The endoribonuclease YbeY from Alkalilimnicola ehrlichii presents a binder with mixed chemistry. Its site combines aromatic and charged side chains on strands and helices, a histidine cluster, and a loop rich in proline, leucine and acidic residues. A partner must cover nonpolar surface while compensating any polar groups it takes out of water.

Target sequence: MTAAVNDAPALDLEVQYVVAWRAGLPPEAAFRRWVSAALAAGGHTGPAALAVRVVDKAEGRRLNHDYRGRDYPTNVLSFPFEAPPGLDEPLPELGDLVICAPVVEREAREQGKPEADHWAHLVVHGVLHLLGYDHEAAEEAEAMEGLERRILAGLGIADPYRLDEQ

Starting 67-residue minibinder: QIKSFEEANILEKYAAQHLLRVFESKKYGHLIDKVMEEYGFDPEKYNFEEKIMLIAMKAGEKLKVKV

Here is the predicted structure of the unmutated complex.
Amino acid sequence: MTAAVNDAPALDLEVQYVVAWRAGLPPEAAFRRWVSAALAAGGHTGPAALAVRVVDKAEGRRLNHDYRGRDYPTNVLSFPFEAPPGLDEPLPELGDLVICAPVVEREAREQGKPEADHWAHLVVHGVLHLLGYDHEAAEEAEAMEGLERRILAGLGIADPYRLDEQ
Amino acid sequence: QIKSFEEANILEKYAAQHLLRVFESKKYGHLIDKVMEEYGFDPEKYNFEEKIMLIAMKAGEKLKVKV
């Protein structure tokens, strides 16, 4: 890729494969495409920096227990970065996603969807959390899910919230 | 009192990695002492790496992980 063909805001994405395998996992280009789509639709207009960490069940369980009090691996954890006080401008740093690959694989199988589609959904979901979207209230949940559907449709991915219509 | 990077928990390590990129940059590097003062630290007492870790520890105190 050359700078002459890229008019999108700069994205500094680091993908860390903290697992013993790579076969079947999305390549870095896929993560970049999904993150970029979520940033654009989520209203982020400046430079962005974040890391995505792909972990196994043991690490996913440990982090979910340590930071959410739940003793099982969950599919994605979002660790927002909070800018320190005293800065005049927004920082590009958004935070980190931790995604548990075996959980993604199991859920995709259980839901009868391609693994890549489920990876994309969870990445988009996690990025929206880093941008400050939430789903604690019903109104927030409807807004966040609607945005997720639109982003995924633009990526050619079926609506994850209406599985029985397929 | 000040944790080394190796002693930091994962939230503090993640924050420290982002803060390093921010304060090593030309755009924001000159602001690290202002941030130290906003958190109540005397910047003259600490080197750059110590400042990063103190700021990271403060950031970790209020972080909420989302799913």

All structures and outcomes here are predictions from a modeled interface, not measurements.

At the start, the binder's first helix lies across target Tyr67, Phe79 and Phe81, its second helix meets the target loop around Pro84, and its tail reaches target His125, His129 and His135. Each variant is compared with the template, the best design so far.

L11D+Q17I+L63M comes out behind in the prediction. In the binder's first helix, Leu11 rests against target Tyr67 and Phe79, whereas Asp11 only grazes Tyr67, and Ile17 cannot make glutamine's hydrogen bond to target Arg53. In the tail, Met63 meets target Tyr67 instead of Phe79 and Pro80. Any of these changes could contribute.

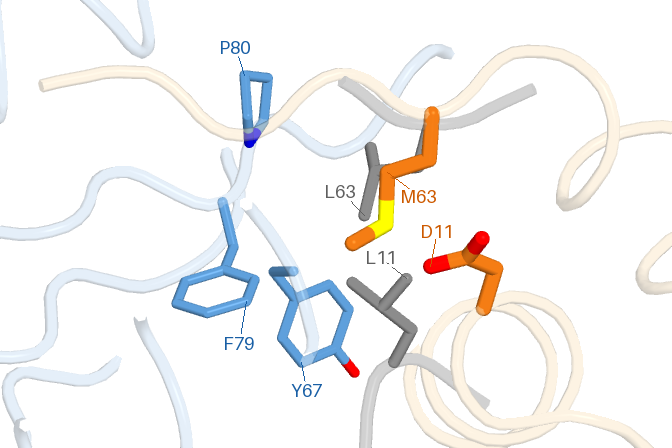
L63M and L11D near target Tyr67, Phe79 and Pro80, with old side chains gray, new ones orange and target residues blue. Here and below, any dashes link polar atoms that lie close in one sampled model; the discussion ignores those that don't recur across predictions.

L11D+E38A+G60A also underperforms in silico. Binder Asp11 again gives up leucine's aromatic packing, a plausible cost in this pose. In the second helix, Ala38 touches target Pro84 in place of Pro85 and Gly86, while position 60 in the third helix has no lasting contact either way.

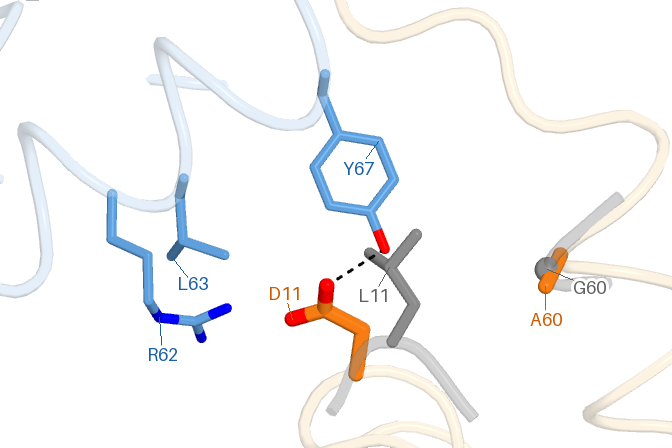
L11D and G60A with target Arg62, Leu63 and Tyr67, the old binder laid onto the new pose.

Y14F+L31K+L63M is predicted to stabilize the complex and becomes the template. Binder Phe14 keeps tyrosine's contacts with target Arg53, Phe79, Asp96 and Val98, so shedding the hydroxyl may make the ring cheaper to bury. Binder Lys31 still leans on target Leu87, and Met63 on target Phe79 and Pro80. With such similar contacts, no single mutation can claim the gain.

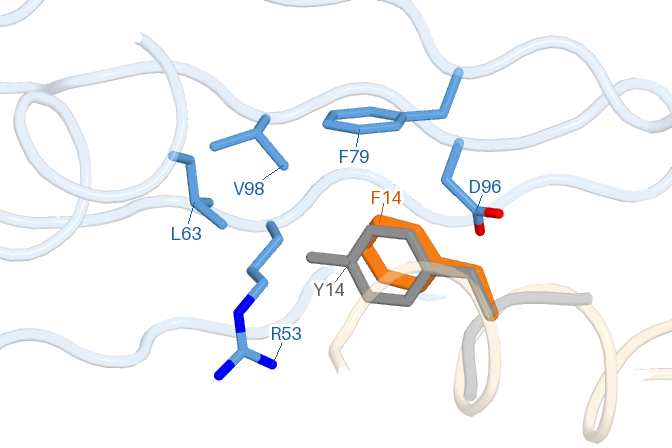
Y14F among target Arg53, Phe79, Asp96 and Val98.

E38A alone is computed to be favorable and is carried forward. Alanine preserves the second helix's contact with target Pro85, while binder Lys27 gains a salt bridge and Tyr28 a hydrogen bond, both to target Glu89. Removing a negative charge near an acidic loop may help, as may alanine's preference for helices. This mutation earlier belonged to a losing set, so a combined result can hide a useful change.

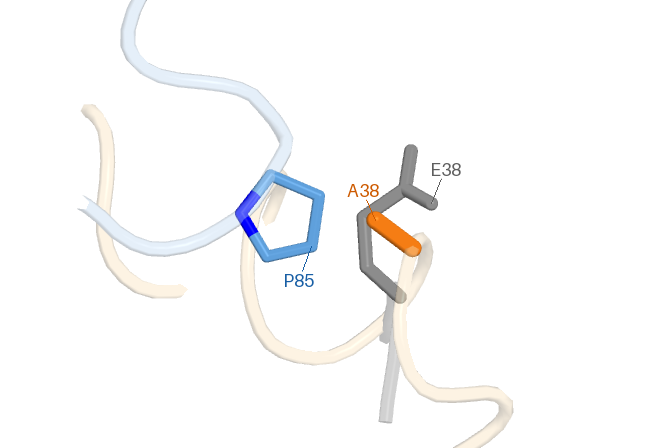
E38A beside target Pro85.

H18T+K64L+V65Y falls far behind in the prediction. Binder His18 fits against target Phe81 and hydrogen-bonds to Glu93, Asp96 and the Gly95 backbone. Of those bonds, the shorter threonine keeps only the one to Asp96. In the tail, Leu64 reaches target Glu82, and Tyr65 trades target Leu77 for Arg68. The pose shifts, perhaps through both a thinner polar network and added bulk.

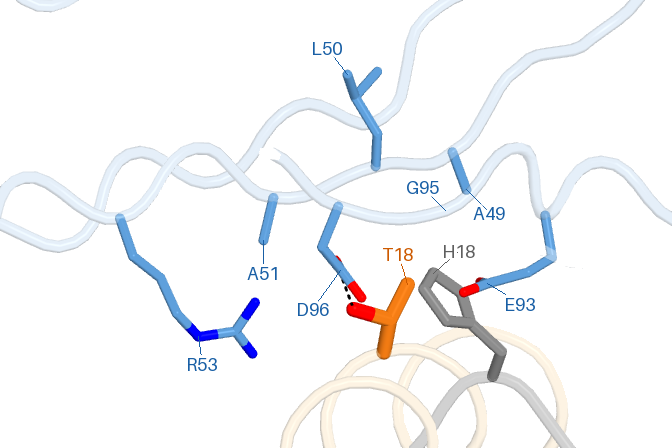
H18T near target Glu93, Gly95 and Asp96.

I10K+F14Y+Y39W is predicted to destabilize the complex greatly. Binder Ile10 covers target Leu63 and Tyr67, but lysine makes no stable contact, and neighboring binder Leu11 loses its aromatic packing. A charge probably suits this nonpolar patch poorly. Binder Tyr14 and Trp39 retain their predecessors' partners, although that does not clear them of blame.

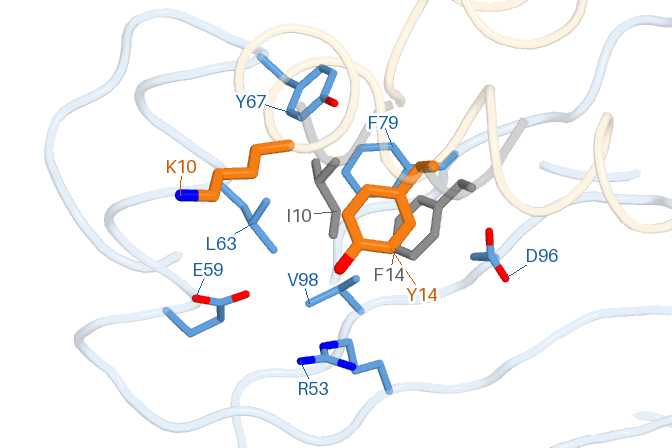
F14Y and I10K with target Arg53, Leu63, Tyr67 and Phe79.

N9S+L11D+V22I+N47T outperforms the template in silico, and all four mutations are kept. Binder Ile22 packs against target Phe81, Leu91 and Glu93, apparently filling space that valine left open. Binder Asp11 now holds target Tyr67 and Phe79 and hydrogen-bonds to Tyr67 through both side chain and backbone. Its contrast with the earlier Asp11 models suggests that the surrounding sequence matters. Binder Ser9 gives up a hydrogen bond to target Tyr67, and binder Thr47 stays off the interface.

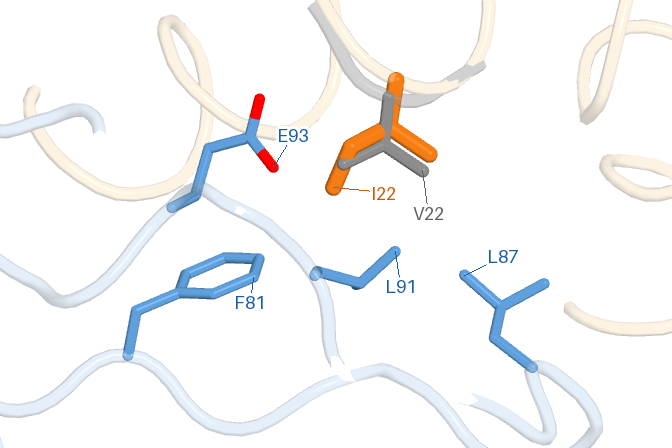
V22I among target Phe81, Leu87, Leu91 and Glu93.

A15V+I55V+M63L is computed to be strongly unfavorable. Binder Val15 gains packing on target Phe81, but shortening Ile55 in the third helix removes its contact with target Pro84. Binder Leu63, branched and shorter than methionine, no longer reaches target Pro80. Even conservative mutations may be costly where reach matters.

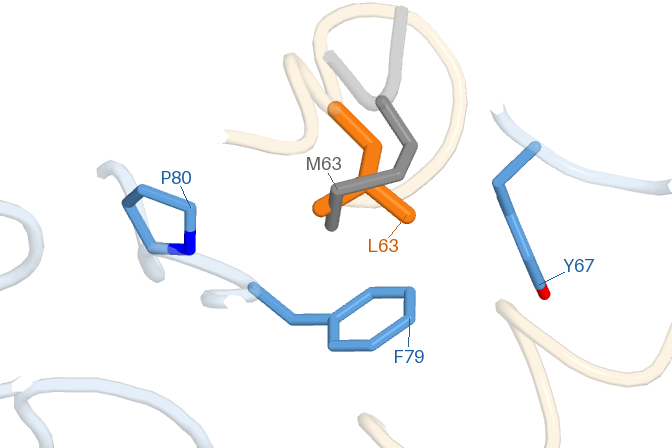
M63L beside target Tyr67, Phe79 and Pro80.

With R21H+K34Q+Y39R, the design comes out behind in the prediction. Binder Arg21 forms a salt bridge with target Asp12, which the shorter, mostly neutral histidine scarcely reaches. That loss may outweigh a new hydrogen bond from binder Gln34 to the target Gly86 backbone. Binder Arg39 keeps tyrosine's contact with target Pro85.

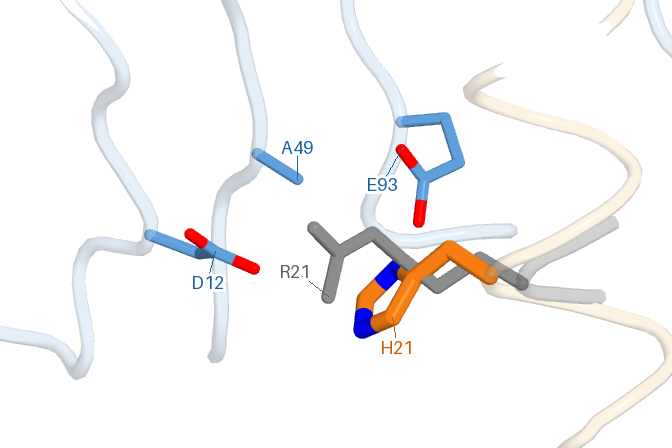
R21H near target Asp12 and Glu93.

A15W+H18Y+K31N+K66L underperforms by a wide margin in silico. Binder Leu66 retains the backbone hydrogen bond to target Ser78 but forfeits lysine's salt bridge to target Asp134. Binder Tyr18 bonds to target Glu93 instead of Asp96, and binder Ile10 loses much of its packing. New contacts from Trp15 to target Glu82 and Pro84, and from Asn31 to target Asp88, do not compensate, possibly because the larger rings unseat the first helix.

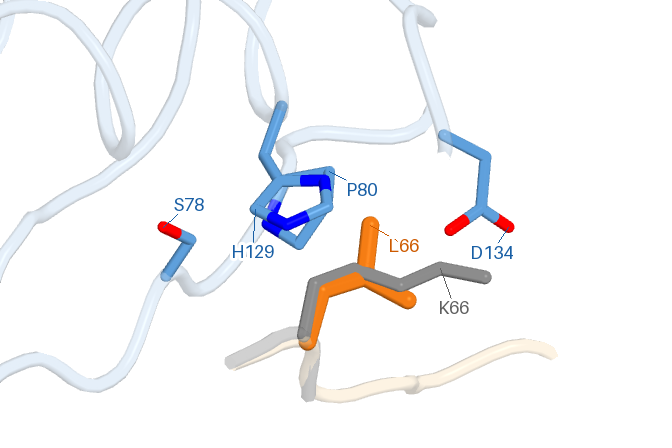
K66L with target Ser78, Pro80, His129 and Asp134.

A large destabilization is predicted for I10Y+G60A+K66Y. Binder Tyr66 touches target Asp134 but cannot pair with its charge, again suggesting a role for lysine. Binder Tyr10 keeps isoleucine's partners, yet nearby Phe14 loses target Arg53 and Val98, perhaps through crowding. Binder Ala60 makes no lasting contact.

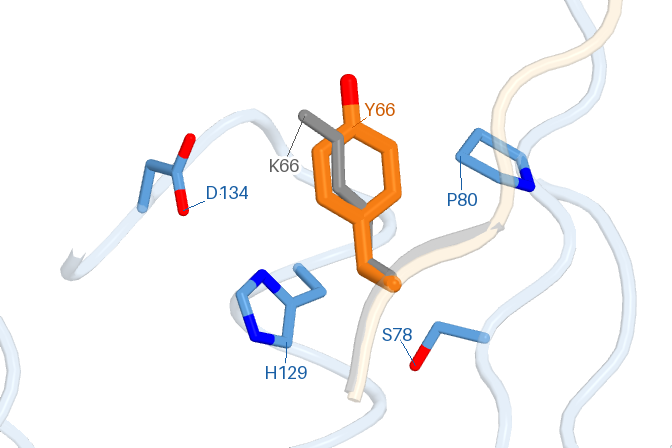
K66Y with target Ser78, Pro80, His129 and Asp134.

D11V+L19F+I22A+F23E, all in the first helix, lands far behind in the prediction. Val11 keeps the aromatic packing but loses the hydrogen bonds to target Tyr67, and Phe19 exchanges target Pro84 for Glu93. Ala22 lets go of target Phe81 and Leu91, while Glu23 abandons target Pro84 and Leu87. Stripping nonpolar cover from this loop is a likely cost.

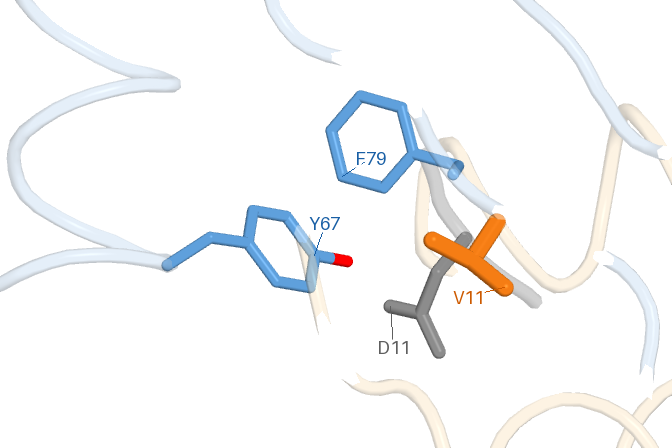
D11V beside target Tyr67 and Phe79.

D11Y+F14Y+A59I+M63V is computed to be unfavorable. Binder Tyr11 swaps the side-chain hydrogen bond to target Tyr67 for one to the Pro80 backbone. Binder Tyr14 bonds to target Gln16 and leaves Phe79 and Val98, while the short Val63 loses most of methionine's packing. These losses may outweigh what binder Ile59 gains against target Phe81, Glu82 and Pro84.

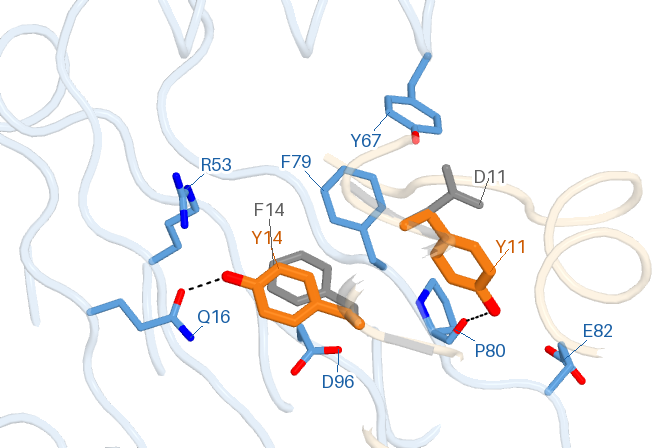
F14Y and D11Y with target Gln16, Tyr67, Phe79 and Pro80.

I10N+L19E+I55V+V65N severely underperforms in silico. In the template, these binder positions provide nonpolar packing, with Val65 against target Tyr67, Leu77 and Phe79. Making three of them polar and shortening the other plausibly erodes that surface, but the variant cannot be placed reliably, so its contacts offer no explanation.

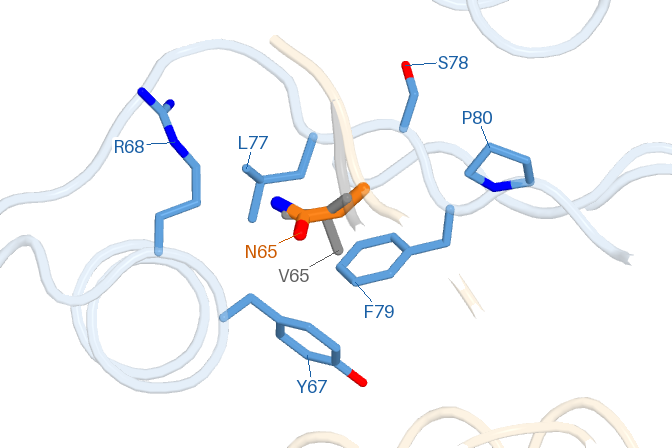
V65N with target Tyr67, Leu77 and Phe79.

D11F+F14Y+F23L is predicted to destabilize the complex substantially. Binder Phe11 lacks aspartate's side-chain hydrogen bond to target Tyr67, and Tyr14 loses target Arg53 and Phe79. Binder Leu23 only brushes target Leu87, where phenylalanine covered both it and Pro84. Being hydrophobic seems insufficient without a matching shape.

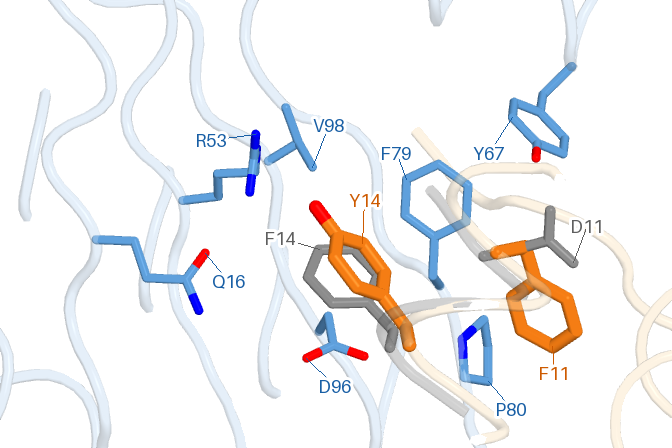
F14Y and D11F with target Arg53, Tyr67, Phe79 and Asp96.

Q17I+R21E+K27T+A38K is computed to be highly unfavorable. Binder Glu21 and Thr27 lose the salt bridges to target Asp12 and Glu89, respectively, and glutamate may be repelled by the acidic surface. Binder Lys38 adds contact with target Gly86, while Ile17 makes none that lasts. Binder Ile10 also loses packing, so the damage may extend beyond charge.

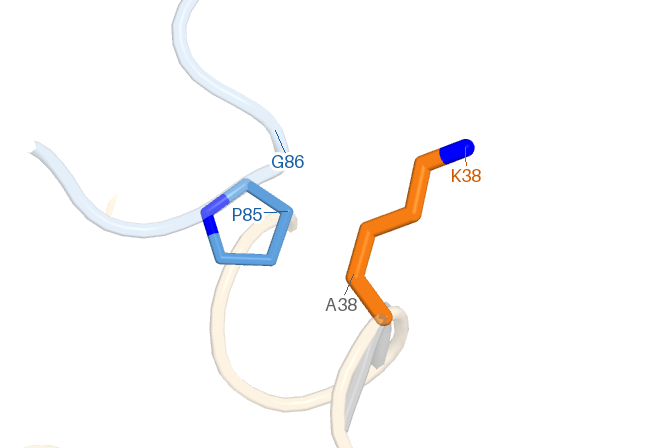
A38K beside target Pro85 and Gly86, the old binder laid onto the new pose.

The best design is the template carrying N9S+L11D+Y14F+V22I+L31K+E38A+N47T+L63M. It comes out far ahead of the start in the prediction, with a confidently modeled interface.

Final sequence: QIKSFEEASIDEKFAAQHLLRIFESKKYGHKIDKVMEAYGFDPEKYTFEEKIMLIAMKAGEKMKVKV

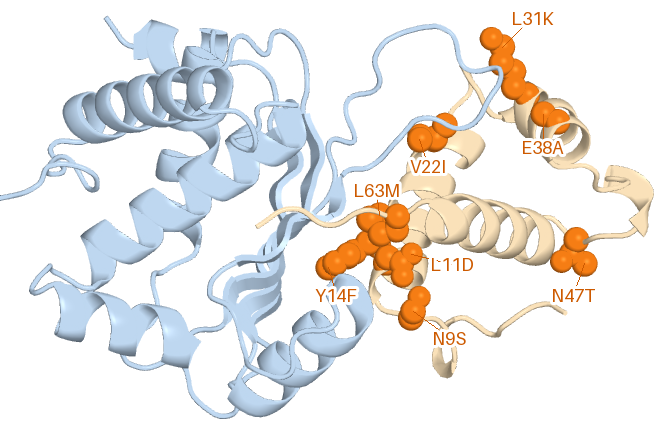
The final complex, with the target pale blue, the binder pale orange and side chains that differ from the start as orange spheres.

For this target, the predictions favor closely fitted nonpolar packing edged with specific polar partners. Binder Ile10, Phe14, Met63 and Val65 surround target Phe79, while binder Leu19, Ile22, Phe23 and Ile55 cover the nonpolar residues of the target loop from Phe81 to Leu91. Beside that loop, a small, neutral alanine is preferred to glutamate at binder position 38, the only mutation tested alone.

The favored polar pattern pairs binder Asp11 with target Tyr67, when the surrounding sequence permits, and binder His18 with target Asp96. Long positive side chains at binder positions 21, 27 and 66 meet target Asp12, Glu89 and Asp134. Although the evidence comes from combined mutations, the predictions argue against removing those charges, shrinking the packing residues or making them polar, restoring the hydroxyl at position 14, or buying new contacts at the expense of established ones.